# Fitting a minibinder to acylphosphatase

The binder covers a patch of Halobacillus acylphosphatase where a glycine-containing loop runs into a helix, presenting exposed backbone alongside nonpolar and charged side chains.

Target sequence: MPRKHLVFHGRVQGVGFRATAQSLAKQHSLTGWVKNKEDGTVELEAEGDDQALQSFYEEIKDGPSPFIKIETIDEQHYEDEKGHRKFKVLY

Starting binder, 88 residues: MRLYVEAELDSKGNLRVTVRDEDGRVLLRALFPPGGPYPYVEKVRHVRLESREDAEEFERILRRKFRRRISDEEEIEEKTNYVLDFFI

The binder's second helix lies against target residues Val15 to Thr20, one of its loops reaches target Leu24, and its fourth strand meets target Phe67. All structures and binding effects here are computed, not measured. Each variant makes one replacement in the template, the best binder so far.

## 1. Aspartate 85 to serine

Changing aspartate 85 to serine, in the second helix, is predicted to destabilize the complex. Asp85 forms a salt bridge with target Arg18 and hydrogen bonds to the backbone of target Gly16 and Phe17. The variant cannot be placed reliably, suggesting that this template depends on the carboxylate.

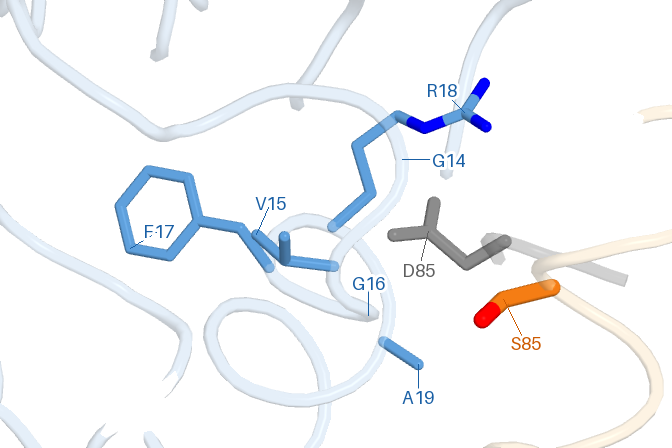
Aspartate 85 to serine beside target Gly14 to Ala19, with the old side chain gray, the new one orange and target residues blue. Throughout, dashed lines are the polar contacts of just the one model drawn; the text counts only contacts that most of the models share.

## 2. Glutamate 74 to methionine

Affinity is expected to fall on changing glutamate 74 to methionine. Glu74, earlier in the same helix, only grazes target Lys26, yet the variant has no dependable binding position. Lost charge attraction may matter more than that light contact suggests.

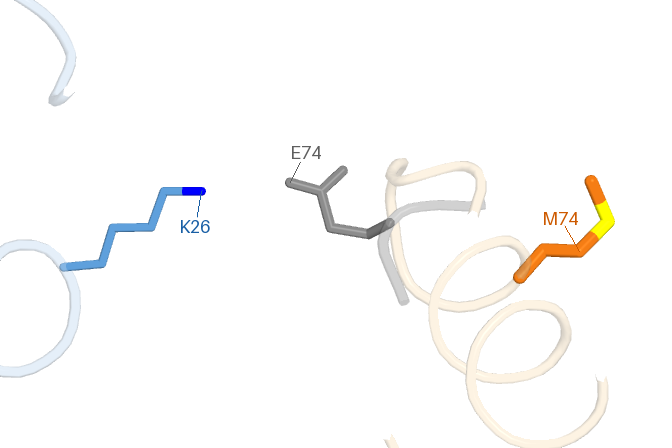
Glutamate 74 to methionine near target Lys26, overlaid on the template's pose.

## 3. Aspartate 85 to glutamate

The replacement of aspartate 85 to glutamate is expected to reduce affinity. The charge survives, but a convincing binding mode does not. An extra methylene probably carries the carboxylate past the spot where it can engage both the target backbone and target Arg18.

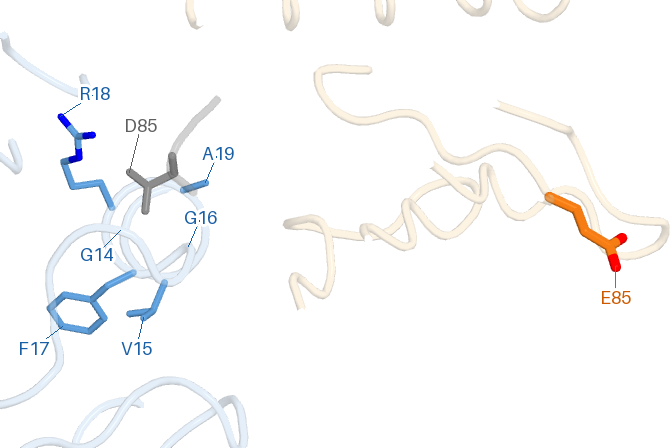
Aspartate 85 to glutamate beside target Gly14 to Ala19, overlaid on the template's pose.

## 4. Tyrosine 82 to glutamate

Converting tyrosine 82 to glutamate is predicted to destabilize the complex. From the second helix, the tyrosine rests against target Ala19 and Thr20. Glutamate leaves the docking uncertain, plausibly because these small, neutral residues cannot compensate for burying a charge.

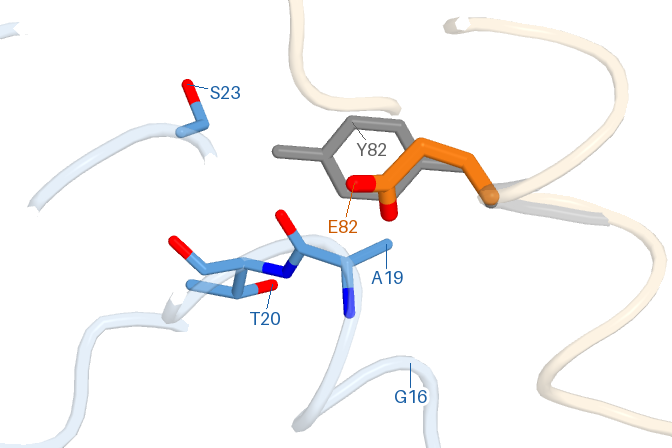
Tyrosine 82 to glutamate near target Ala19, Thr20 and Ser23, overlaid on the template's pose.

## 5. Tyrosine 82 to histidine

Converting tyrosine 82 to histidine is predicted to stabilize the complex greatly. The smaller ring keeps the packing against target Ala19 and Thr20 and adds a hydrogen bond to target Ser23.

Elsewhere, binder Pro37 and Tyr38 gain contact with that serine, and Tyr38 bonds to the backbone of target Leu24, while binder Asp85 loses its backbone bonds to target Gly16 and Phe17. Histidine seems to let the binder settle more snugly along the target helix. This variant becomes the template.

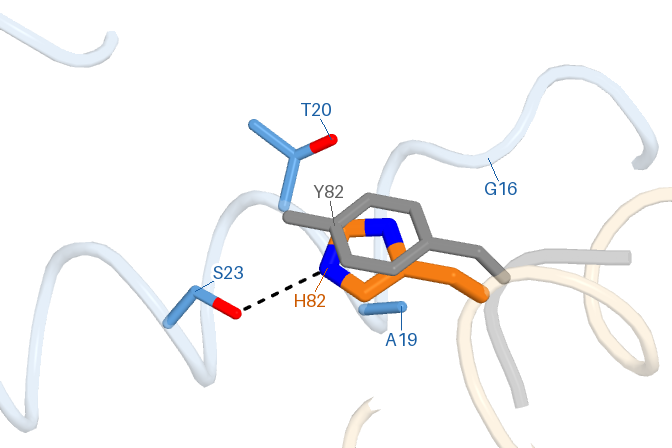
Tyrosine 82 to histidine near target Ala19, Thr20 and Ser23.

## 6. Tyrosine 38 to phenylalanine

Changing tyrosine 38 to phenylalanine, in a binder loop, is expected to enhance affinity. Hydrogen bonds to target Gln27 and the Leu24 backbone disappear, but the ring still touches target Thr20, Ser23 and Gln27 and now lies against Leu24 too. Nonpolar packing apparently outweighs the hydroxyl's bonds. Phe38 is carried forward.

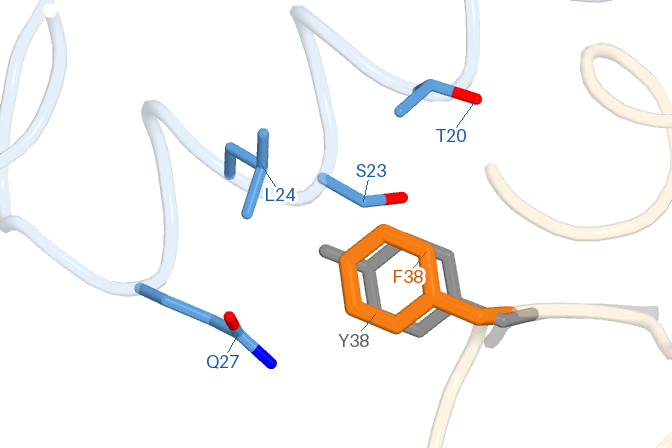
Tyrosine 38 to phenylalanine among target Thr20, Ser23, Leu24 and Gln27.

## 7. Leucine 84 to methionine

With leucine 84 changed to methionine, predicted affinity drops sharply. Leu84, on the second helix, sits against target Tyr91, which methionine merely brushes. Binder Asn81 and Asp85 also lose their hydrogen bonds to that tyrosine, and Asn81 leaves target Val89. Leucine may hold this cluster together.

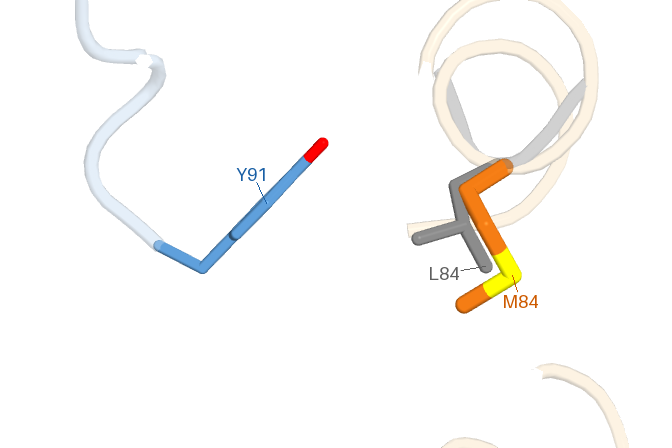
Leucine 84 to methionine beside target Tyr91.

## 8. Glycine 35 to aspartate

Switching glycine 35 to aspartate leaves predicted stability essentially unchanged. Neither residue makes lasting contact with the target from this loop position, so the new charge has no evident partner. The template keeps glycine.

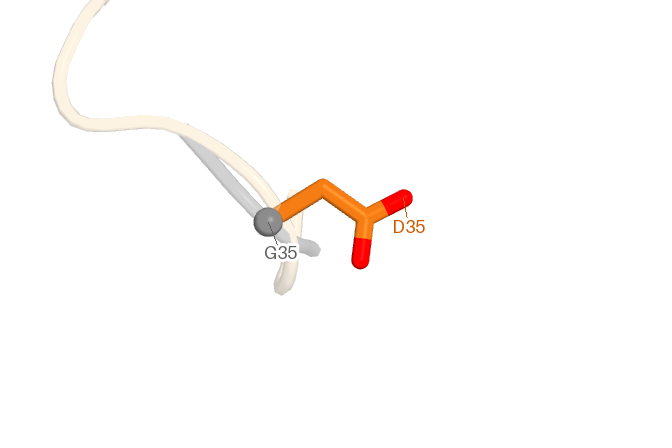
Glycine 35 to aspartate, with no target residue close enough to draw.

## 9. Aspartate 85 to glutamine

Changing aspartate 85 to glutamine is predicted to destabilize the complex severely. In this template, Asp85 pairs with target Arg18 and hydrogen bonds to target Tyr91 and the backbone of Arg18 and Ala19. Glutamine yields no trustworthy arrangement, perhaps because it combines lost charge with added length.

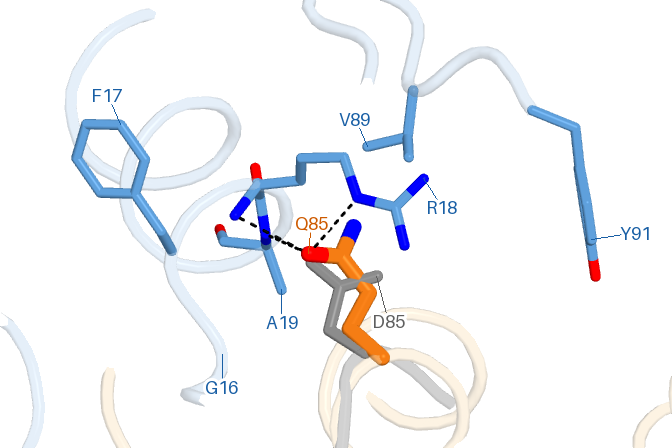
Aspartate 85 to glutamine near target Gly16, Arg18, Ala19 and Tyr91.

## 10. Aspartate 85 to tryptophan

Taking aspartate 85 to tryptophan is expected to reduce affinity greatly. The binder again finds no reliable placement. A bulky indole probably cannot fit where aspartate nestles against the start of the target helix, and it cannot supply the salt bridge.

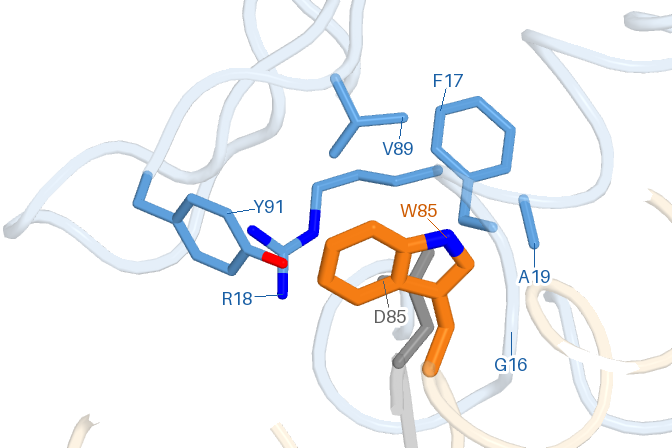
Aspartate 85 to tryptophan near target Gly16, Arg18, Ala19 and Tyr91.

## 11. Leucine 84 to serine

Shortening leucine 84 to serine brings a large predicted destabilization. Serine scarcely reaches target Tyr91, and the binder shifts, separating its Glu78, Asn81 and Asp85 from their packing on target Lys26, Val89 and Ala19, respectively. Together with the methionine result, this suggests that both nonpolar bulk and shape matter.

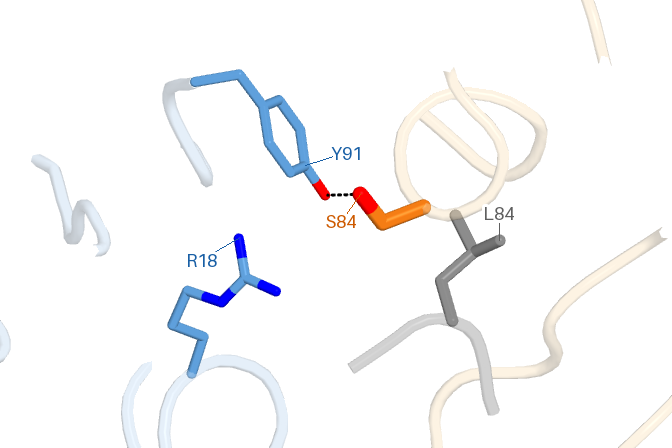
Leucine 84 to serine beside target Arg18 and Tyr91.

## 12. Phenylalanine 38 to arginine

Changing phenylalanine 38 to arginine is expected to reduce affinity. Arginine bonds to the backbone of target Pro64, but of the ring's packing partners it keeps only target Ser23. That serine also loses its contacts with binder Pro37 and Glu78. The new bond seems poor compensation.

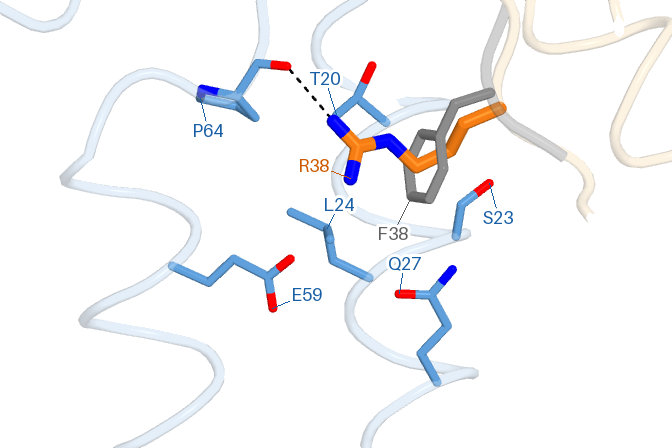
Phenylalanine 38 to arginine near target Thr20, Ser23, Leu24, Gln27 and Pro64.

## 13. Glutamate 77 to glutamine

Neutralizing glutamate 77 to glutamine is predicted to destabilize the complex strongly. Glu77 hydrogen bonds from the second helix to target Gln22, whereas glutamine holds no steady contact. Binder Glu78 loses its packing on target Lys26, and binder Asn81 its packing on target Val89 and bond to Tyr91. The charge may help position this stretch of helix.

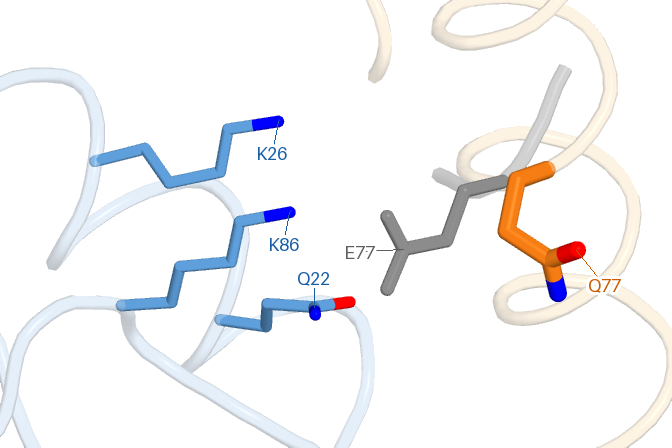
Glutamate 77 to glutamine near target Gln22, Lys26 and Lys86.

## 14. Phenylalanine 38 to methionine

Going from phenylalanine 38 to methionine reduces the expected affinity. Methionine retains target Thr20 but gives up Ser23, Leu24 and Gln27. Being nonpolar appears insufficient, as the flexible chain covers less of the target helix than a flat ring.

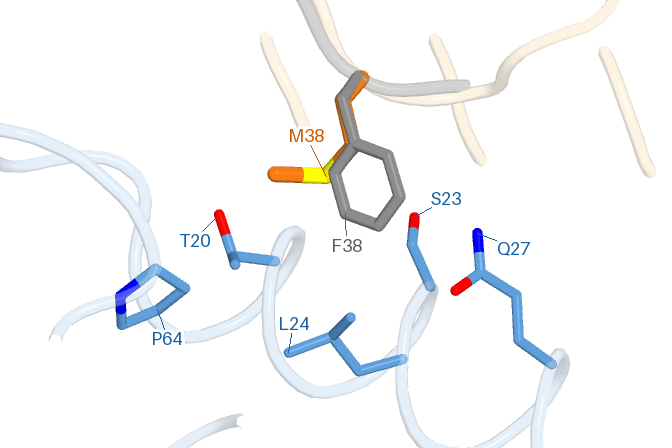
Phenylalanine 38 to methionine among target Thr20, Ser23, Leu24 and Gln27.

## 15. Aspartate 85 to serine

On the present template, changing aspartate 85 to serine is expected to enhance affinity. Serine gives up aspartate's salt bridge and hydrogen bonds but stays against target Gly16 and Arg18, and its own backbone bonds to that of Gly16.

The same replacement is unfavorable in variant 1, whose template lacks His82 and Phe38. With those residues supporting the interface, a close backbone approach may be worth more than the charge. Ser85 joins the template.

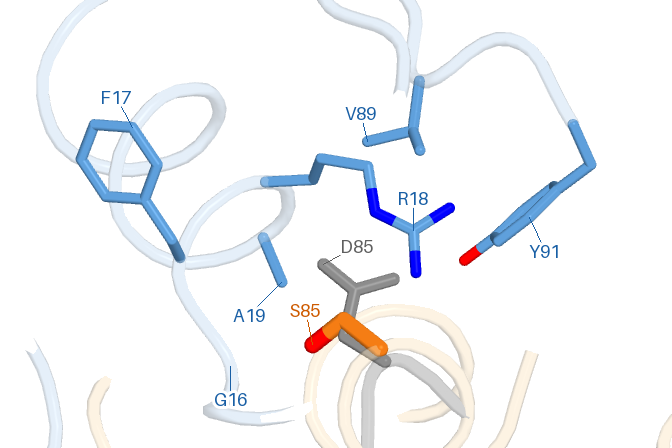
Aspartate 85 to serine near target Gly16, Arg18, Ala19 and Tyr91.

## 16. Phenylalanine 38 to isoleucine

Switching phenylalanine 38 to isoleucine is predicted to destabilize the complex. Isoleucine touches target Ser23 and Leu24 but misses Thr20 and Gln27, although binder His82 picks up contact with that threonine. The branched chain is probably too compact to span the patch.

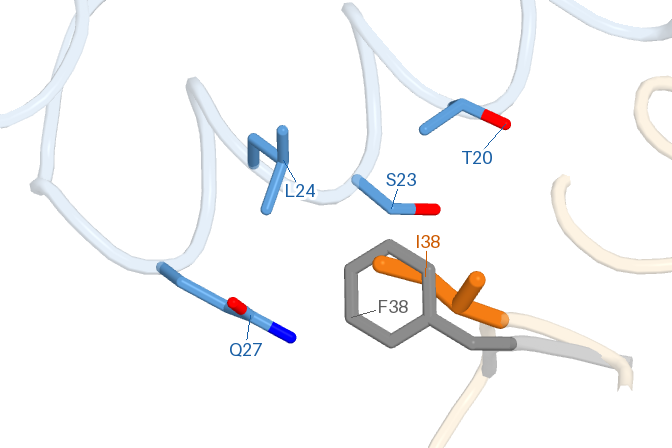
Phenylalanine 38 to isoleucine among target Thr20, Ser23, Leu24 and Gln27.

## 17. Histidine 82 to tyrosine

Returning histidine 82 to tyrosine is expected to reduce affinity steeply. His82 contacts target Ala19 and bonds to target Ser23; with tyrosine, the binder's position becomes uncertain. The larger ring presumably cannot reproduce that fit, in agreement with variant 5.

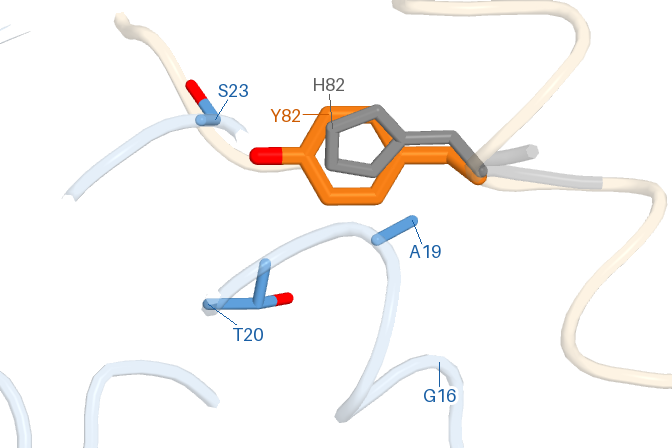
Histidine 82 to tyrosine near target Ala19, Thr20 and Ser23.

## 18. Histidine 46 to glutamine

Changing histidine 46 to glutamine has no appreciable effect on predicted affinity. This loop residue trades glancing contact with target Gly14 and Val15 for a hydrogen bond to target Arg11. At the rim of an interface, competition from water may cancel such a gain. His46 stays.

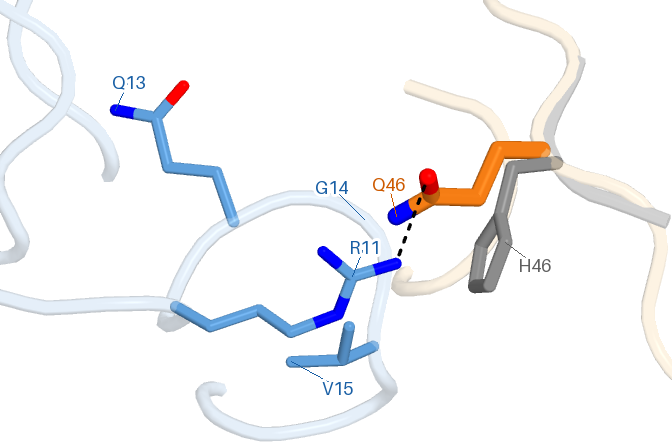
Histidine 46 to glutamine near target Arg11, Gly14 and Val15.

## 19. Phenylalanine 38 to histidine

Converting phenylalanine 38 to histidine is predicted to destabilize the complex greatly. Phenylalanine lies across the target helix from Thr20 to Gln27, while the variant has no well-defined binding mode. A smaller, more polar ring likely suits the surface around target Leu24 poorly.

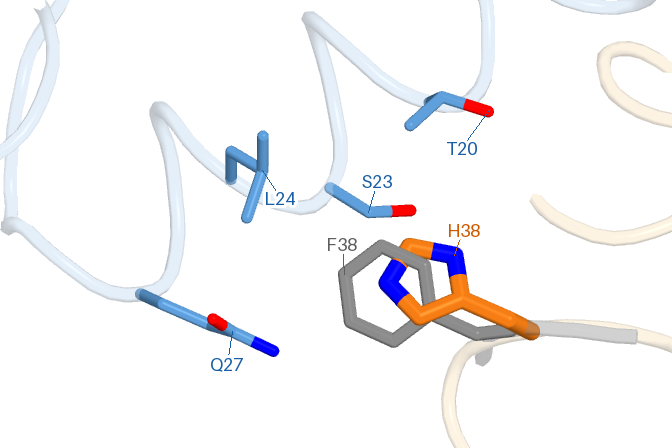
Phenylalanine 38 to histidine among target Thr20, Ser23, Leu24 and Gln27.

## What this target wants from a binder

The best design is variant 15, which carries Phe38, His82 and Ser85 and is predicted to form a far more stable complex than the starting binder.

Final sequence: MRLYVEAELDSKGNLRVTVRDEDGRVLLRALFPPGGPFPYVEKVRHVRLESREDAEEFERILRRKFRRRISDEEEIEEKTNHVLSFFI

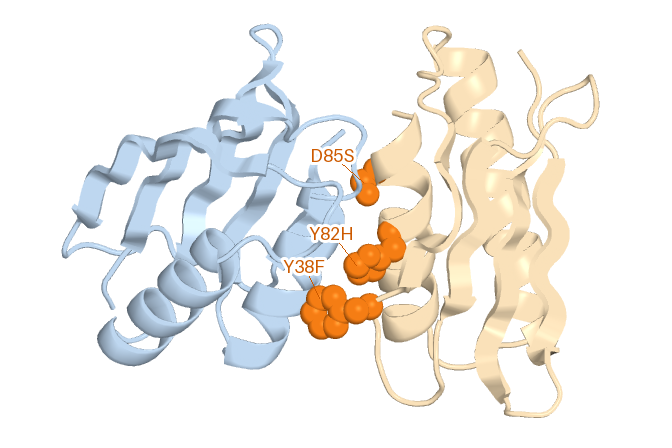
The final complex, with the target pale blue, the binder pale orange and side chains that differ from the start as orange spheres.

Along the target helix, the predictions favor a broad nonpolar ring at binder position 38 and a compact hydrogen-bonding ring at 82. They favor leucine at 84, against target Tyr91, and glutamate at 74 and 77; in the final design, Glu74 forms salt bridges with target Lys26 and Lys86. Binder position 85 needs a short side chain, with serine preferred once His82 and Phe38 are present.

Other modelled contacts remain untested. Binder Val41 and Val44 cover target Phe67, binder Phe86 meets target Val15 and Gly16, and binder Glu78 and Asn81 make polar links to target Gln22, Ser23, Lys26 and Tyr91.

The predictions disfavor long or bulky residues at binder position 85, polar or nonaromatic ones at 38, tyrosine or glutamate at 82, methionine or serine at 84, and loss of charge at 74 or 77. They favor a close overall fit more consistently than an added hydrogen bond.